# Designing a nanobody against a cupin domain-containing protein

Target, a cupin domain-containing protein from Actinomycetota: MTFVEESPERLVMDVVWPRPGHRAAEHVHPSQEERWTVLEGRAAFAIGGVEHEAGPGETVVAPAGVRHLAWNPTDAPVRLRVELAPALRWRSFVERLFAGEDPVALLAEFADEVRRP

Starting nanobody, numbered sequentially along the chain: QVQLVESGGGLVQAGGSLRLSCAASGLSAELYLVGWFRQAPGKEREFVAAIDYDGSTDYADSVKGRFTISRDNSKNTQYLQMNSLKPEDTAVYYCAAVSNLLGFSTDEYHYWGQGTQVTVSS

Modelled complex:
Amino acid sequence: MTFVEESPERLVMDVVWPRPGHRAAEHVHPSQEERWTVLEGRAAFAIGGVEHEAGPGETVVAPAGVRHLAWNPTDAPVRLRVELAPALRWRSFVERLFAGEDPVALLAEFADEVRRP
Amino acid sequence: QVQLVESGGGLVQAGGSLRLSCAASGLSAELYLVGWFRQAPGKEREFVAAIDYDGSTDYADSVKGRFTISRDNSKNTQYLQMNSLKPEDTAVYYCAAVSNLLGFSTDEYHYWGQGTQVTVSS
């Protein structure tokens, strides 16, 4: 994962999902829009319970307050550009999650930015 | 504290079978992807198999059709059934776990067991 841009207005990061993914834990951002642009491969999304797939150059949007999840439905790597607007403390959440902090404790601490549905 | 404990490794003849187990503690099972990696002497660690809380599975091409991963969420334990073993399957097998909360962490496992040796003799 690589952070590409950070300002109060948005956080942009590039991620790679190297293997077929499992459906990630569904979540909602009460005050942030999330955008995924597929850079390589194909990705699958459920936005408000409606499923679809996207290929290179295509963008999928989860509006603020709408439950969502995303995964790699294929046997090939997926590269995505992910944007959160506004940024809030999202970089800190992501960095601490990847550092191995307990996701239950993180969800409680960041409840105004991310929740389980 | 997250702990992963492997068991079931050992010596087996080519064509034989082994079943590995990984017992996890300190995890909220629905927030983690769990899986197996292996490392042979002088080689890079490689992905073997993974299973999500809902039972969805993924396998490396080299083990498809021979290995089966399964998960008992009531015991917070996963299993790797290894059939039709070959000498090239000889490695230390590691149980691993990573948060699957946002989909961002699927390529970096944070928790690792100590490993269990699997040796396949010809």

Every structure and outcome here is computed, and none comes from a binding measurement.

## Round 1

What happens when the nanobody receives D58->E in CDR2 and L102->W in CDR3?

The pair is predicted to bind more weakly, so the starting design remains the parent sequence. Originally, D58 lies against target P20, and L102 against the target's helical W90, F93 and L97. The mutant cannot be placed reliably, leaving the cause unclear.

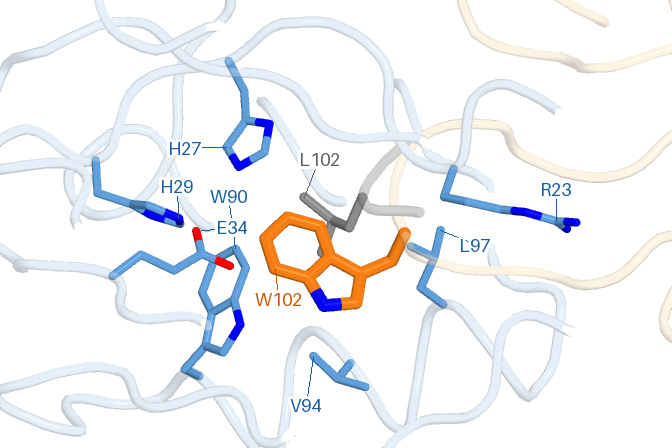
L102->W near target W90, V94 and L97, with the old side chain gray, the new one orange and target residues blue. In every panel, a dashed line is a polar contact in that particular model; the description keeps to bonds found in a majority of the models.

## Round 2

How do S28->Y and L31->N, both in CDR1, affect binding?

Much weaker binding is predicted, and both are discarded. S28 only grazes target V104, while L31 rests on target P103. Polar asparagine may suit that nonpolar surface poorly, but the mutant's position is too uncertain to tell.

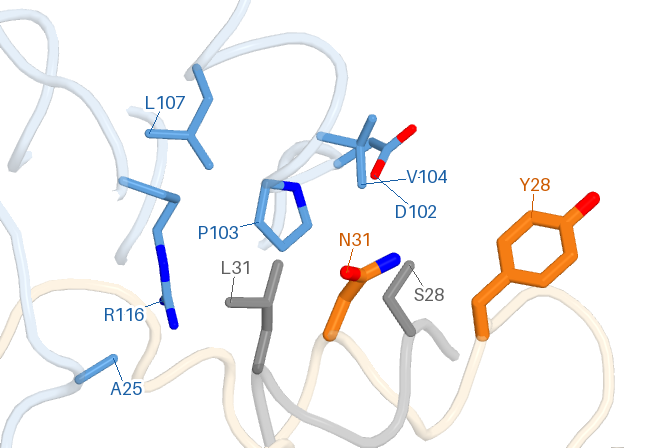
L31->N and S28->Y near target P103, V104 and L107.

## Round 3

What does G103->V do in CDR3?

It is predicted to be beneficial and joins the parent sequence. Glycine hardly reaches target W17 and A24, whereas valine sits against both, probably filling a nonpolar gap. Nearby, binder L102 trades target W90 and F93 for F98.

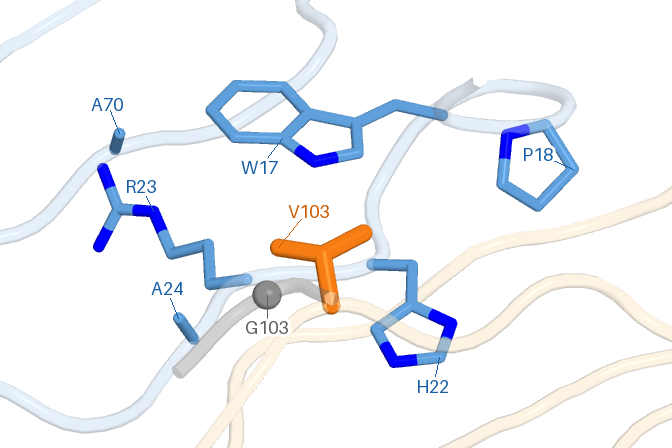
G103->V beside target W17 and A24.

## Round 4

How does CDR2 respond to A50->S with D52->N?

The design is predicted to bind more tightly, and both mutations are kept. A50 has no lasting partner, but serine hydrogen-bonds to H22 in a target loop. D52 merely brushes target R23, while asparagine bonds to its backbone and leans on H22. Binder S56 also gains a hydrogen bond to H22. This polar network plausibly explains the pair's advantage.

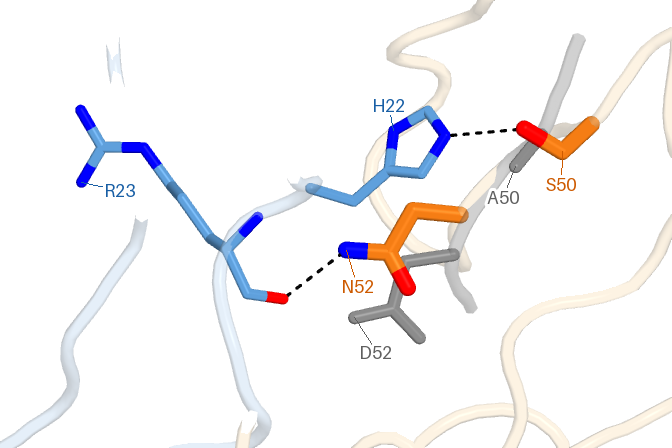
A50->S and D52->N beside target H22 and R23.

## Round 5

What follows from S56->Y in CDR2 and F104->I in CDR3?

Together they are predicted to be strongly deleterious, and neither is retained. Tyrosine exchanges serine's hydrogen bonds with target H22 for contact with R23. F104 covers target L97 and F98, but isoleucine scarcely reaches F98. The binder also shifts, and either loss could be responsible.

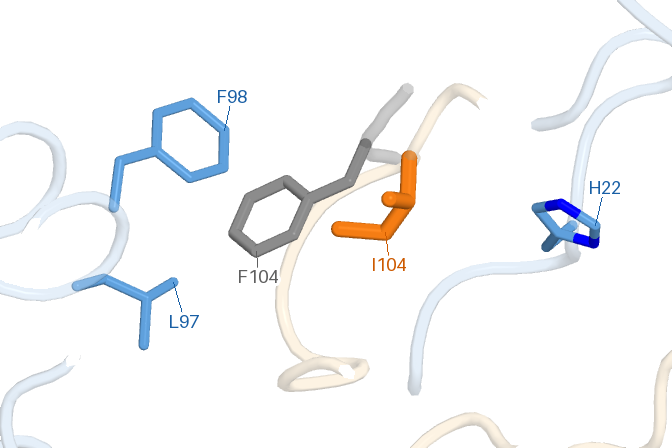
F104->I near target L97 and F98.

## Round 6

What is the effect of Y53->R in CDR2?

The mutant is predicted to bind far more weakly and is dropped. Y53 has no stable target contact, and arginine only skims target A25 and E26. Binder D54 gains a salt bridge to target R23, but S50 and N52 lose their contacts with target H22 and R23. The harm therefore seems indirect, arising through the neighbors.

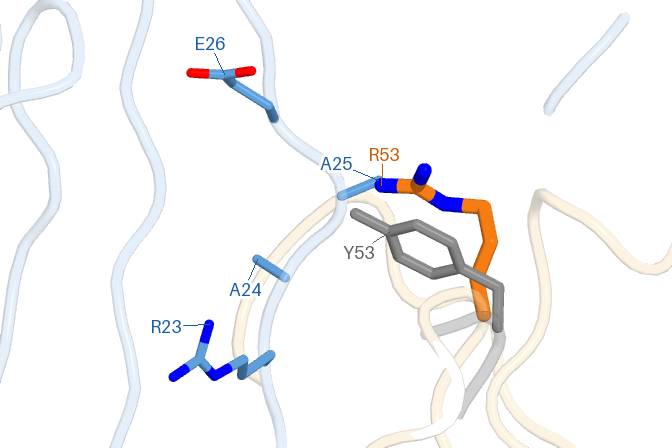
Y53->R near target R23, A25 and E26.

## Round 7

How does the design fare with D58->I in CDR2 and T106->Y in CDR3?

Tighter binding is predicted, and both enter the parent sequence. Position 58 gives up a salt bridge with target R19 to lie along P20, G21 and H22. T106 barely meets R19, whereas tyrosine contacts target H22 and hydrogen-bonds to the R23 backbone. Fuller coverage of this loop may outweigh the lost charge pair.

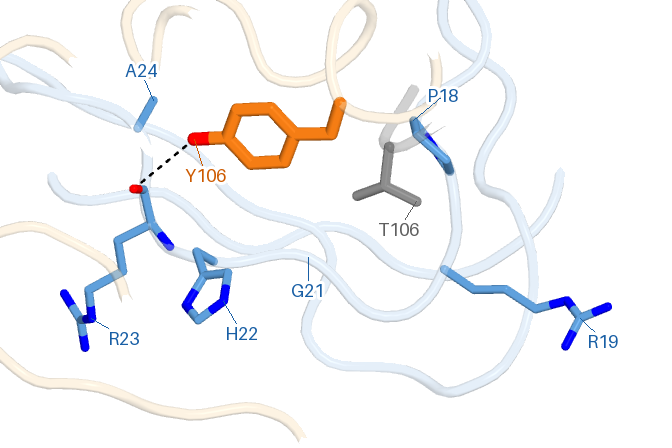
T106->Y beside target R19, H22 and R23.

## Round 8

What do F104->Y and S105->P do together in CDR3?

They are predicted to be beneficial and are carried forward. F104 contacts target M1, V15, V94 and F98, of which tyrosine keeps only F98. Proline preserves serine's contact with F98 and adds V15 on a target strand. Binder L101 and L102 regain target F93 and W90, respectively. Proline may steady the loop, though its contribution is not isolated.

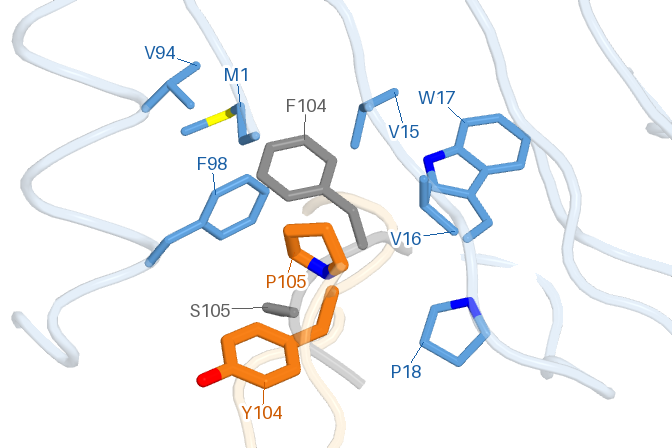
F104->Y and S105->P near target V15, V94 and F98.

## Round 9

What comes of L31->R in CDR1 with L101->F in CDR3?

Predicted binding is much weaker, so the parent sequence stands. Position 31 moves from target P103 and R116 to V104. Phenylalanine keeps leucine's contact with target L107 but swaps F93 and L97 for A25 and P103. The binder shifts and its N100 loses a backbone hydrogen bond with target A25, suggesting that CDR3 is unseated.

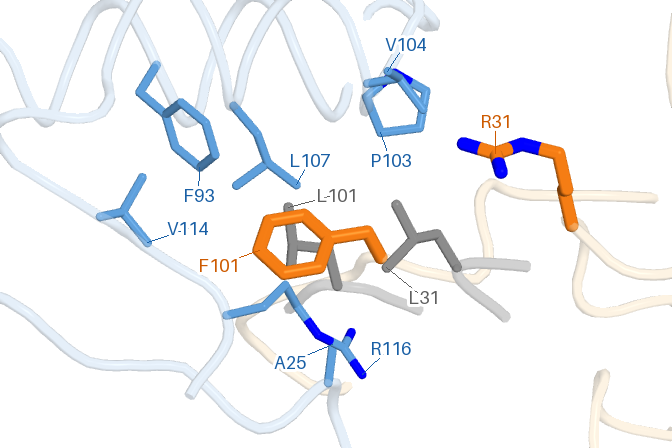
L31->R and L101->F near target A25, F93, P103 and L107.

## Round 10

How does L101->W behave alone?

This CDR3 mutation is predicted to be highly deleterious and is rejected. Tryptophan retains target L107 but leaves F93 and L97 for A25, H27, V114 and R116. Binder L102 and Y104 lose target W90 and F98, respectively. Both aromatic replacements abandon the same helical residues, so the site probably fits leucine better than a bulky ring.

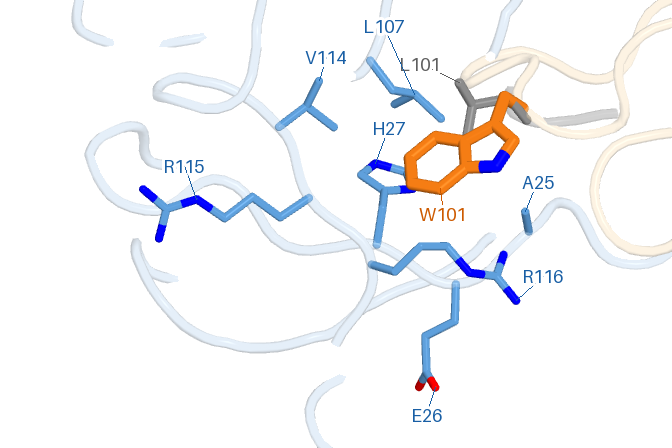
L101->W near target A25, H27, L107 and R116.

## Round 11

What happens with P105->V and Y106->V in CDR3?

The design is predicted to bind much more weakly, and both are set aside. Position 105 keeps target F98 but exchanges V15 for M1. Y106 by now only grazes target M1, P18 and F98, and valine finds no consistent partner. These modest contact changes do not explain so large an effect.

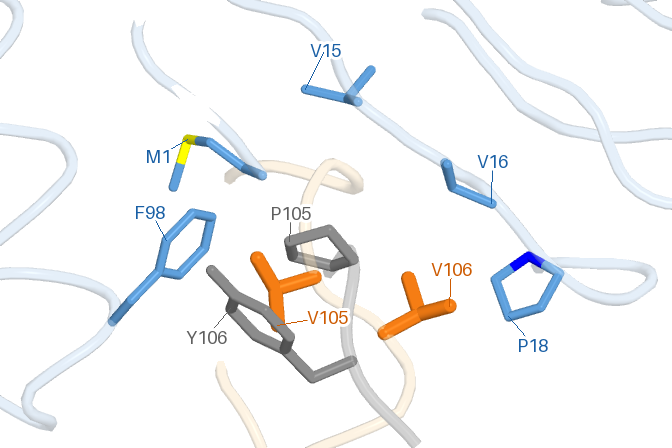
P105->V and Y106->V near target M1, V15 and F98.

## Round 12

What results from Y32->T in CDR1 and D107->T in CDR3?

The pair is predicted to be neutral, leaving the parent sequence unchanged. Position 32 loses target P103, while position 107 just brushes target P18 either way. Gains elsewhere, including binder E30 against target V104, may offset the loss.

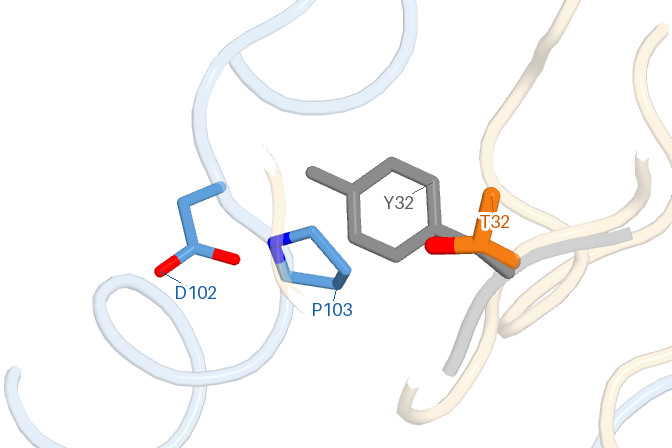
Y32->T near target D102 and P103.

## Round 13

How do L31->W in CDR1 and I58->N in CDR2 change binding?

A large loss of affinity is predicted, and neither is adopted. Tryptophan keeps target R116 but leaves P103 for A25 and L107. Asparagine holds target P20 while losing isoleucine's reach to G21 and H22. Binder S50, N52 and S56 also lose contacts with H22, a plausible source of the damage.

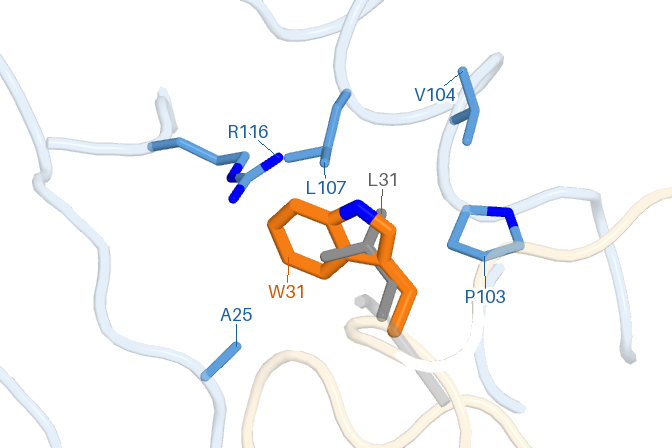
L31->W near target A25, P103, L107 and R116.

## Round 14

What is the outcome of S56->R in CDR2 with P105->L in CDR3?

The mutant is predicted to bind more weakly and is not kept. Arginine forfeits serine's hydrogen bond to target H22 and lies against target R23, where like charges may repel. Leucine retains target F98 but trades V15 for L97. Either mutation could contribute.

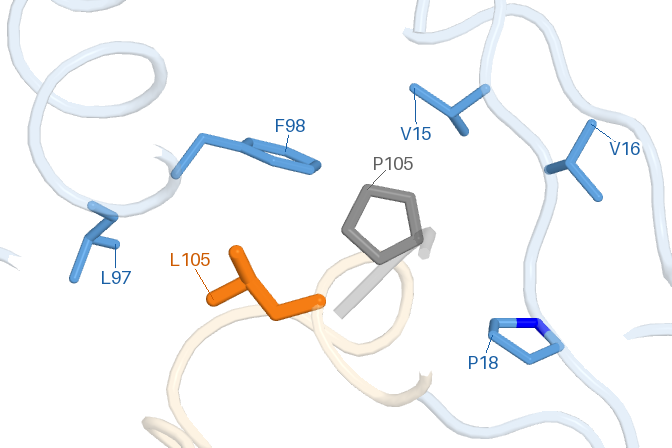
P105->L near target V15, L97 and F98.

## Round 15

What do S50->Y in CDR2 and L102->F in CDR3 bring?

They are predicted to be strongly deleterious, and both are dropped. Tyrosine replaces serine's bond to target H22 with bonds to the G21 and H22 backbone, while binder N52 and S56 lose their hydrogen bonds to that loop. Phenylalanine keeps target W90 and L97, exchanging F98 for F93 and V94. The new contacts apparently fail to compensate for those displaced.

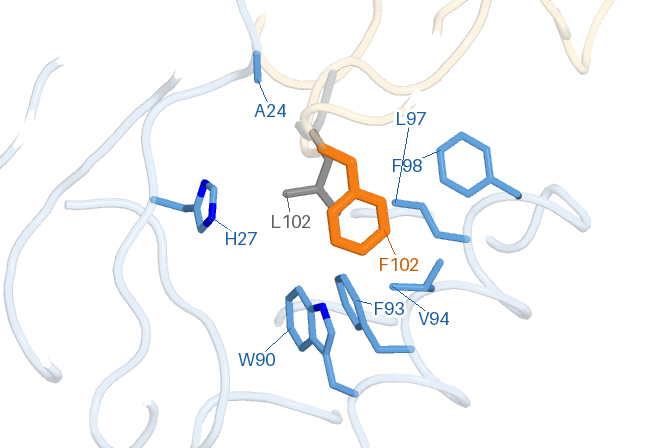
L102->F among target W90, F93, V94 and L97.

## Round 16

What does the CDR2 reversion S50->A do?

Far weaker binding is predicted, so serine stays. Alanine has no hydroxyl to bond with target H22, and binder S56 loses its bond to H22 as well. Since both alanine and tyrosine disturb neighboring bonds, a small polar side chain here probably organizes the network.

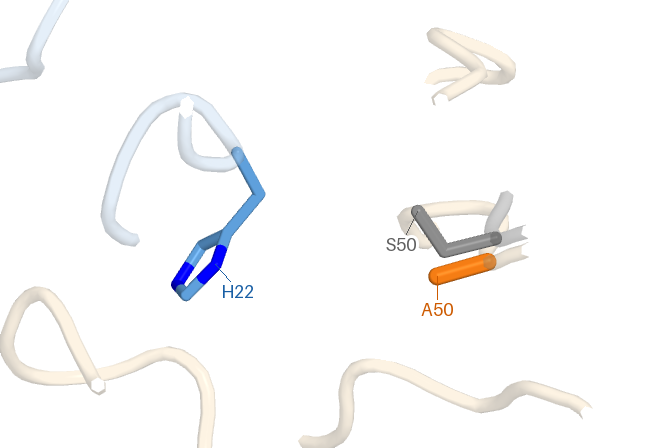
S50->A beside target H22.

## What this target wants from a binder

The best design emerges from round 8 and carries A50->S, D52->N, D58->I, G103->V, F104->Y, S105->P and T106->Y. It has a confidently modelled interface and is predicted to bind much more tightly than the starting nanobody.

Final sequence: QVQLVESGGGLVQAGGSLRLSCAASGLSAELYLVGWFRQAPGKEREFVASINYDGSTIYADSVKGRFTISRDNSKNTQYLQMNSLKPEDTAVYYCAAVSNLLVYPYDEYHYWGQGTQVTVSS

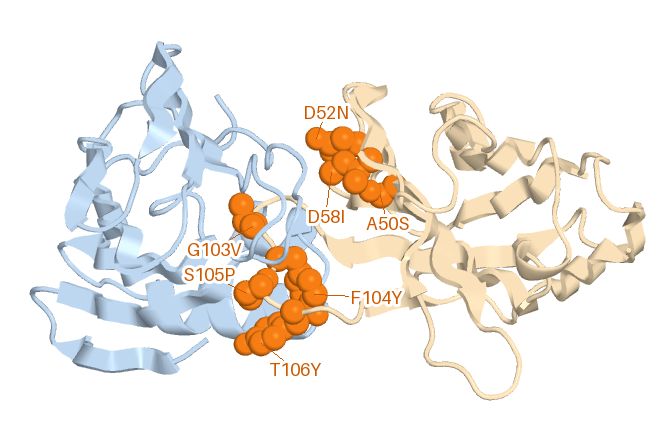
The whole final complex, with the target pale blue, the binder pale orange and side chains differing from the start as orange spheres.

Around target H22 and R23, the predictions favor small hydrogen-bonding side chains at binder S50, N52 and S56, with nonpolar I58 along the same loop. Against the target's helical F93, L97, L107, W90 and F98, they favor leucines at binder 101 and 102. Binder V103 covers target W17, while the rings of Y104 and P105 meet F98, with proline also reaching V15. Binder L31 rests on target P103, and N100, H110 and Y111 hydrogen-bond to the target backbone, though these last three are never varied.

The predictions argue most directly against tryptophan at binder 101, alanine at 50 and arginine at 53. Replacing L31, L102 or P105, or enlarging S50 or S56, also looks unfavorable, but that evidence comes only from paired mutations.